Mutating an antibody Fv against a Paraburkholderia cytoplasmic protein

Target sequence: MSDENYDVDAAVTHLNAHAHADSNGRCAAYVRQALAAGGIVIPQGPAVNYAKNYGPVLREHGFIEVSASELITPRKGDTAVIQPYPGGNVAGHITMYNGQRWVSDFRQNDMWGGPGYRQNKPAYKVYRWQGAQ

Starting Fv, numbered sequentially along each chain: VH: EVQLQESGPSLVKPSQTLSLTCSVTGDSVTRRYWSWIRKFPGNKLEYMGYIAINGFTYYHPSLKSRISITRDTSKNQHYLQLSSVTTEDTATYYCANLRMTYWGEGTLVTVSA VL: DIVLTQSPATLSVTPGDSVSLSCRASQSIIGFLHWYQQKSHESPRLLIKYSTILLSGIPSRFSGSGSGTDFTLSINSVETEDFGMYFCQQRQSLPYTFGGGTKLEIK

The predicted pose of the binder on its target:
Amino acid sequence: MSDENYDVDAAVTHLNAHAHADSNGRCAAYVRQALAAGGIVIPQGPAVNYAKNYGPVLREHGFIEVSASELITPRKGDTAVIQPYPGGNVAGHITMYNGQRWVSDFRQNDMWGGPGYRQNKPAYKVYRWQGAQ
Amino acid sequence: EVQLQESGPSLVKPSQTLSLTCSVTGDSVTRRYWSWIRKFPGNKLEYMGYIAINGFTYYHPSLKSRISITRDTSKNQHYLQLSSVTTEDTATYYCANLRMTYWGEGTLVTVSA
Amino acid sequence: DIVLTQSPATLSVTPGDSVSLSCRASQSIIGFLHWYQQKSHESPRLLIKYSTILLSGIPSRFSGSGSGTDFTLSINSVETEDFGMYFCQQRQSLPYTFGGGTKLEIK
């Protein structure tokens, strides 16, 4: 099996099964475990302690940043990496689209997840795995 | 397990196109991203670009007008083409996977009149 | 492009010595710094990923540290098979870039 493959459906299934109704502040851990269920093992360390730093790791595993025009219709497995805003959690946020909604440690109403991110709209990038057909 | 081997001419004249082949064994060429890296005299390494599983390519901006990375599933090979070469393209050329955990043995290409 | 500056350019040591190799980035790369070894007539070998994580099969005498802009590769008690070139690489941003290398040679 290629160490560069990824099972998007397995990742989304894992995340759906473990997500809660409300945030518990563990978005990076939940999304990392979902990625692992899909076959992407993200190491723990300074580069990946915080959600805000996941972009380069996703790129190393075959994700590419999605353009603004492509974000109009998110696809299953799309993973948003959202930077922190002043007064919010320094870790930022990470969330994955399951085909119907954005999910992290909890089932989100939109990509922003909560009023702090929704009001501040900090910088973000969405990543899409390029092995999917 | 995965093994990579570069092949191609060792000498290319200026203005010609450098063409190299990377032969892949131990996996299918379509199951991985494939990168090309070169090492200049003086130990300077340059990441040249990659081809993704779905065929999308990334190229170093300084090479984008001259570089092409392609693959052939039936031969289980991927290729580097670099057009309009000059003596400054003299380097050892390596193929590797995306995370550069597997490297070919490298092939020295000299560009000389 | 992110520039990586390695120092020293050459490090002459006797087997058994402990050494540290420096890599400095022109801007913060957080922890997206990787280390390679290249011996004579060989291709590069990835030793350490993400600044601190040894790859499987790499001897424990190798270690990495640092974050932000300053990074170190350490070798406790250099063995004769360790002589060669050492390169750092950043993978925070494309294009990925490498340092100029440190040659570890026998004194």

All structures and binding outcomes here are computer predictions, not measurements.

1. The first candidate changes VL phenylalanine 32 to leucine in CDR-L1, where the ring rests against target Ala47, Pro56 and Val57. If this mutation is introduced, binding is predicted to weaken. Leucine keeps Pro56 and Val57 but trades Ala47 for Glu60, and the pose shifts. A broad aromatic ring probably fits this largely nonpolar patch better.

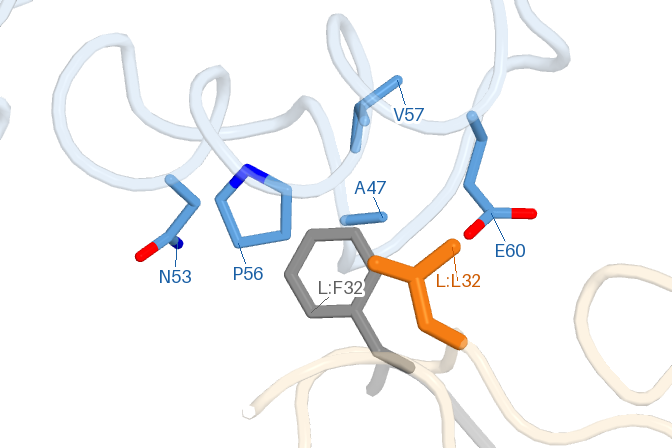
VL phenylalanine 32 to leucine near target Ala47, Pro56, Val57 and Glu60, with the old side chain gray, the new one orange and target residues blue. Each close-up shows one of several predicted models, with close polar atoms joined by dashes; a bond that most other predictions lack is treated as absent in the text.

2. Next comes VH arginine 32 to glutamate in CDR-H1. The arginine forms a salt bridge with target Asp3 and lies against Glu4. In the model, this variant should bind far less tightly than the running best. Glutamate puts a negative charge beside Glu4, and three VH hydrogen-bonding partners let go of that residue. Repulsion from the target's acidic N-terminus is the likely cause.

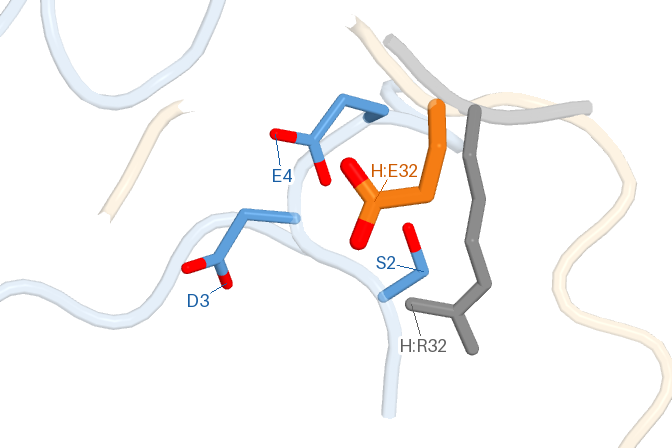
VH arginine 32 to glutamate, with target Ser2, Asp3 and Glu4.

3. This candidate pairs VH aspartate 27 to glutamate (CDR-H1) with VH tyrosine 102 to tryptophan (CDR-H3). Asp27 grazes target Ser2, while Tyr102 has no lasting contact. The pair is expected to weaken binding. Tryptophan reaches Ser2 and glutamate makes no stable contact, while VH Arg32 and Arg99 each lose a bond to target Asp3. The N-terminal contacts seem disturbed, though neither mutation can be singled out.

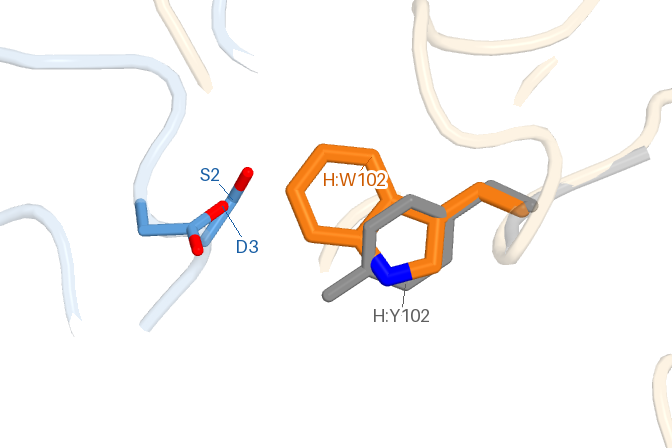
VH tyrosine 102 to tryptophan, with target Ser2 and Asp3.

4. Consider VH arginine 99 to glutamine in CDR-H3. The arginine holds target Asp3 through a salt bridge and a hydrogen bond to its backbone, and also touches His61. With glutamine in place, predicted binding is much weaker than for the running best. No reliable pose emerges. Glutamine is shorter and neutral, so losing the charge pair is a plausible explanation.

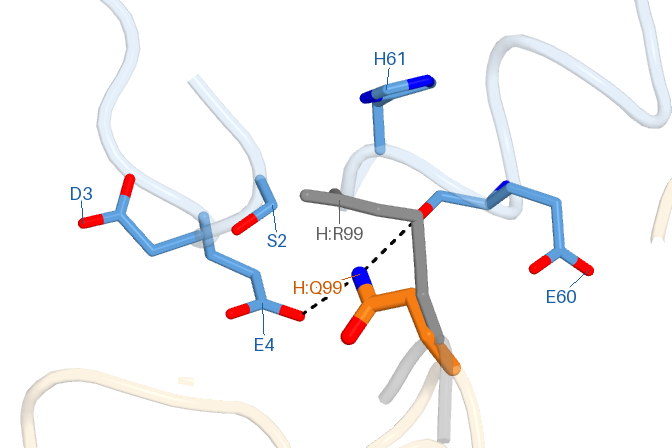
VH arginine 99 to glutamine, with target Asp3, Glu4, Glu60 and His61.

5. Back in CDR-H1, we change VH arginine 31 to histidine. Arg31 hydrogen-bonds to target Ser2 through its backbone. If histidine is introduced, predicted binding stays about the same. It only brushes Glu4, and neighbouring bonds to Asp3 and Glu4 disappear without evident cost. The arginine side chain appears dispensable here, and the mutation is not kept.

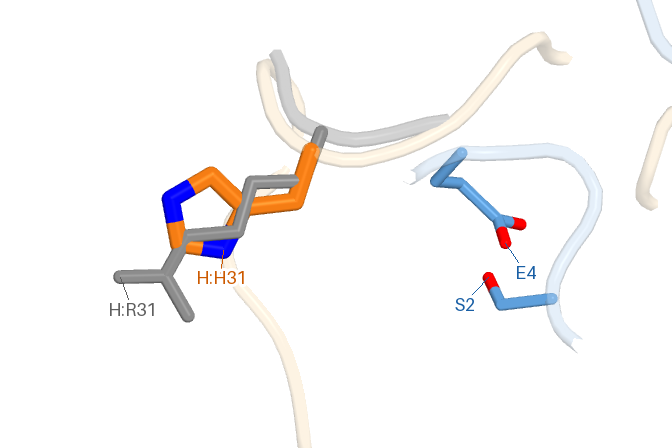
VH arginine 31 to histidine, with target Ser2 and Glu4.

6. Now take VL phenylalanine 32 to tyrosine, again at the ring contacting target Ala47, Pro56 and Val57. This variant should bind more tightly than the running best, according to the model, and replaces it. Tyrosine retains all three contacts and adds hydrogen bonds to the backbone of target Asn53 and Val57. The likely advantage is a hydroxyl gained without giving up the ring that leucine lacked.

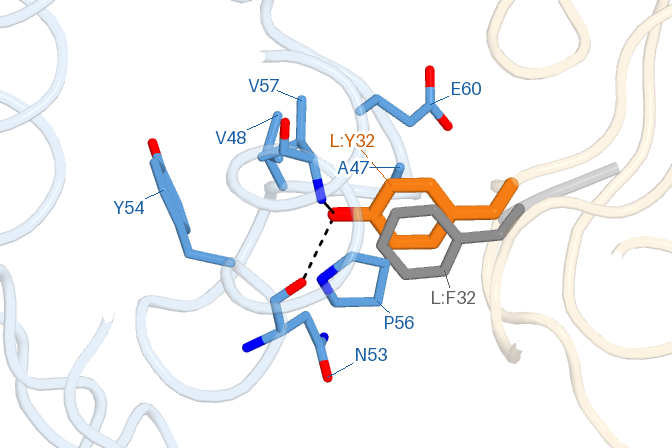
VL phenylalanine 32 to tyrosine, with target Ala47, Asn53, Pro56 and Val57.

7. In CDR-L3, the mutation is VL leucine 94 to tryptophan. The leucine sits against Arg59 in a target helix. Tryptophan is expected to weaken binding sharply. The model cannot place the complex with confidence. Although an indole can stack on arginine, this one may be too bulky for the space.

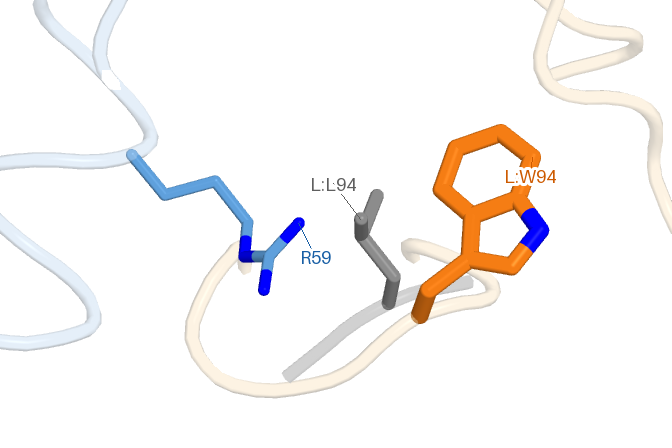
VL leucine 94 to tryptophan, with target Arg59.

8. Here VH tyrosine 50 to histidine (CDR-H2) accompanies VL isoleucine 30 to tryptophan (CDR-L1). The tyrosine just reaches target Gln130, and the isoleucine contacts Asn53. With both in place, computed binding is far weaker than for the running best. The pose is uncertain. Crowding by tryptophan or lost support from tyrosine could contribute, but their effects cannot be separated.

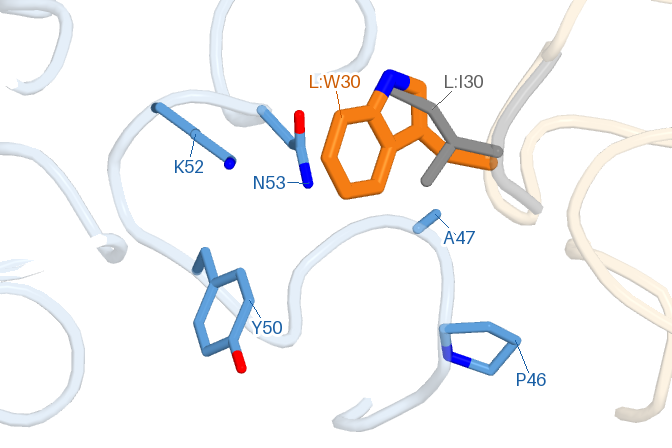
VL isoleucine 30 to tryptophan, overlaid on the earlier design's pose near target Pro46, Ala47 and Asn53.

9. The next candidate carries VL glutamine 92 to lysine in CDR-L3. Gln92 leans on target Pro56, and its backbone hydrogen-bonds to Arg59. If lysine is introduced, binding is predicted to weaken greatly. No dependable pose is found. Lysine has the same backbone, so its side chain is the suspect, perhaps because it brings positive charge near Arg59.

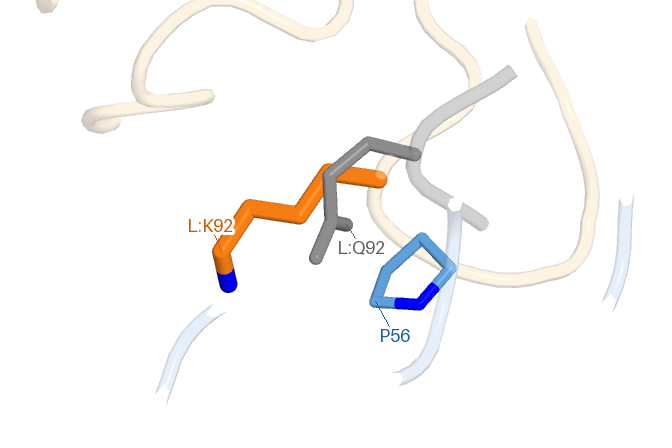
VL glutamine 92 to lysine, with target Pro56.

10. We return to CDR-L1 with VL isoleucine 30 to asparagine, replacing the side chain that meets target Asn53. The modelled variant should bind much less tightly than the running best. Its placement is unresolved. Isoleucine may supply a compact nonpolar surface that polar asparagine cannot, and that tryptophan may also fail to match.

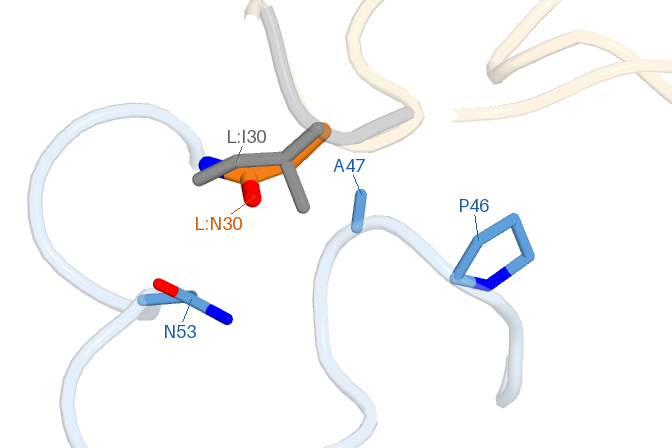
VL isoleucine 30 to asparagine, overlaid on the earlier design's pose near target Pro46, Ala47 and Asn53.

11. This candidate combines VH tyrosine 33 to serine (CDR-H1) with VH tyrosine 102 to phenylalanine. Tyr33 hydrogen-bonds to target Glu4 and the Gly62 backbone, and touches Gly62 and Gln130; Tyr102 has no persistent contact. The pair is expected to leave binding about as is. Serine hydrogen-bonds to Gln130, as does the VH Ile53 backbone, while phenylalanine makes no lasting contact. The new bonds may offset those lost. Neither mutation is retained.

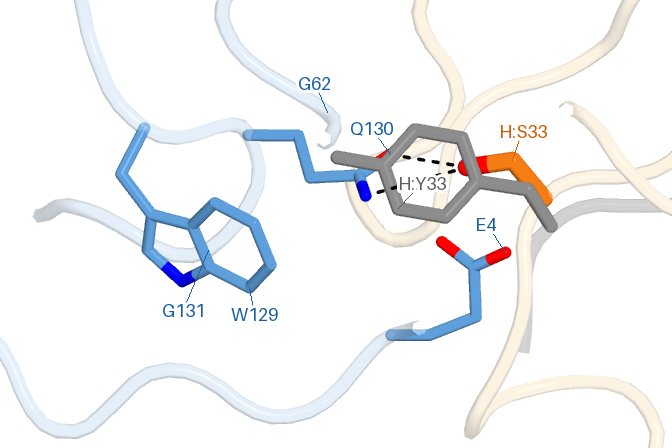
VH tyrosine 33 to serine, with target Glu4, Gly62 and Gln130.

12. In CDR-H2, we try VH alanine 52 to leucine. The alanine contacts target Gln130. With leucine in place, predicted binding is stronger, making this the running best. Leucine touches both Gln130 and Gly62, and nearby VH Tyr33 rearranges its contacts. The larger nonpolar side chain probably fills space between these two target loops.

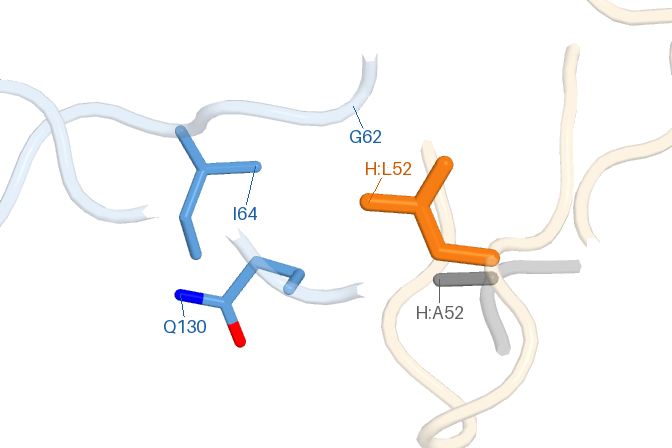
VH alanine 52 to leucine, with target Gly62, Ile64 and Gln130.

13. Next, VH tyrosine 33 to histidine joins VH asparagine 54 to serine (CDR-H2). Tyr33 now touches target Glu4, Gly62 and Gly131, and hydrogen-bonds to Trp129 and the Glu4 backbone. Asn54 contacts and hydrogen-bonds to Gln130. If both mutations are introduced, binding is predicted to improve, so both carry forward. Histidine settles against Gly62 and Trp129, serine adds a backbone-to-backbone bond with Gln130, and VH Ile53 reaches Ala132. Smaller side chains may seat the target's C-terminus better, although neither earns the credit alone.

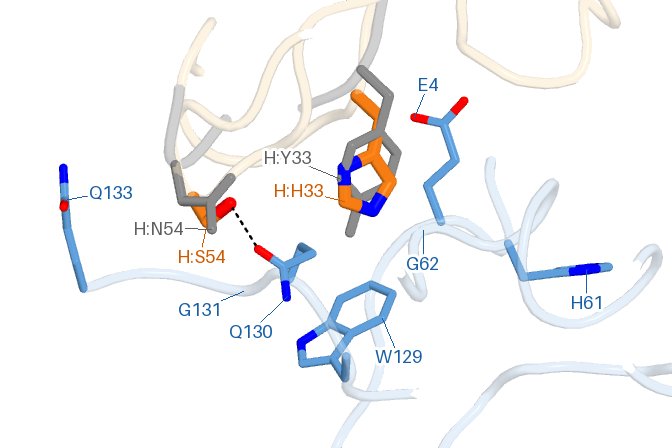
VH tyrosine 33 to histidine and asparagine 54 to serine, with target Gly62, Trp129 and Gln130.

14. This candidate changes VL glycine 31 to serine in CDR-L1, where glycine skims target Ala47. By prediction, the variant should bind less tightly than the running best. Serine makes only faint contact with Pro46 and Ala47, which does not explain the decline.

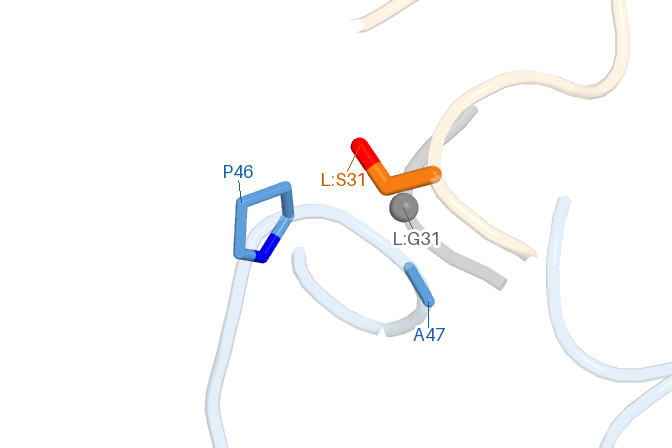
VL glycine 31 to serine, with target Pro46 and Ala47.

Candidate 13 is the overall best, with far stronger predicted binding than the starting Fv. It carries VL Tyr32 and VH His33, Leu52 and Ser54.

Final sequence: VH: EVQLQESGPSLVKPSQTLSLTCSVTGDSVTRRHWSWIRKFPGNKLEYMGYILISGFTYYHPSLKSRISITRDTSKNQHYLQLSSVTTEDTATYYCANLRMTYWGEGTLVTVSA VL: DIVLTQSPATLSVTPGDSVSLSCRASQSIIGYLHWYQQKSHESPRLLIKYSTILLSGIPSRFSGSGSGTDFTLSINSVETEDFGMYFCQQRQSLPYTFGGGTKLEIK

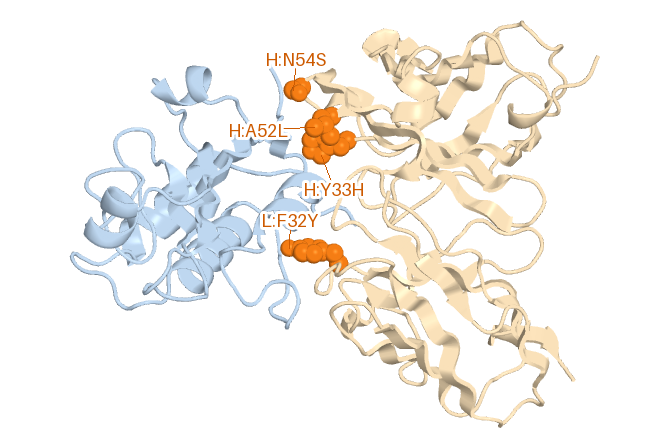
The final complex, with the target pale blue, the binder pale orange and side chains differing from the start as orange spheres.

The predictions favor arginine at VH 99 and VH 32, facing the target's acidic Asp3 and Glu4. Along the target helix, they favor a hydroxyl-bearing ring at VL 32 against Pro56 and Val57, with isoleucine at VL 30 and glycine at VL 31 beside it. VL Gln92 and Leu94 meet target Arg59, while VL Tyr50 and Arg91, never varied, bond to Glu60. Around target Gly62, Trp129 and Gln130, the preference is for nonpolar leucine at VH 52, with His33 and Ser54 as a pair.

The same predictions argue against negative charge at VH 32, neutral glutamine at VH 99, leucine at VL 32, asparagine at VL 30, serine at VL 31, and lysine at VL 92 or bulky tryptophan at VL 94.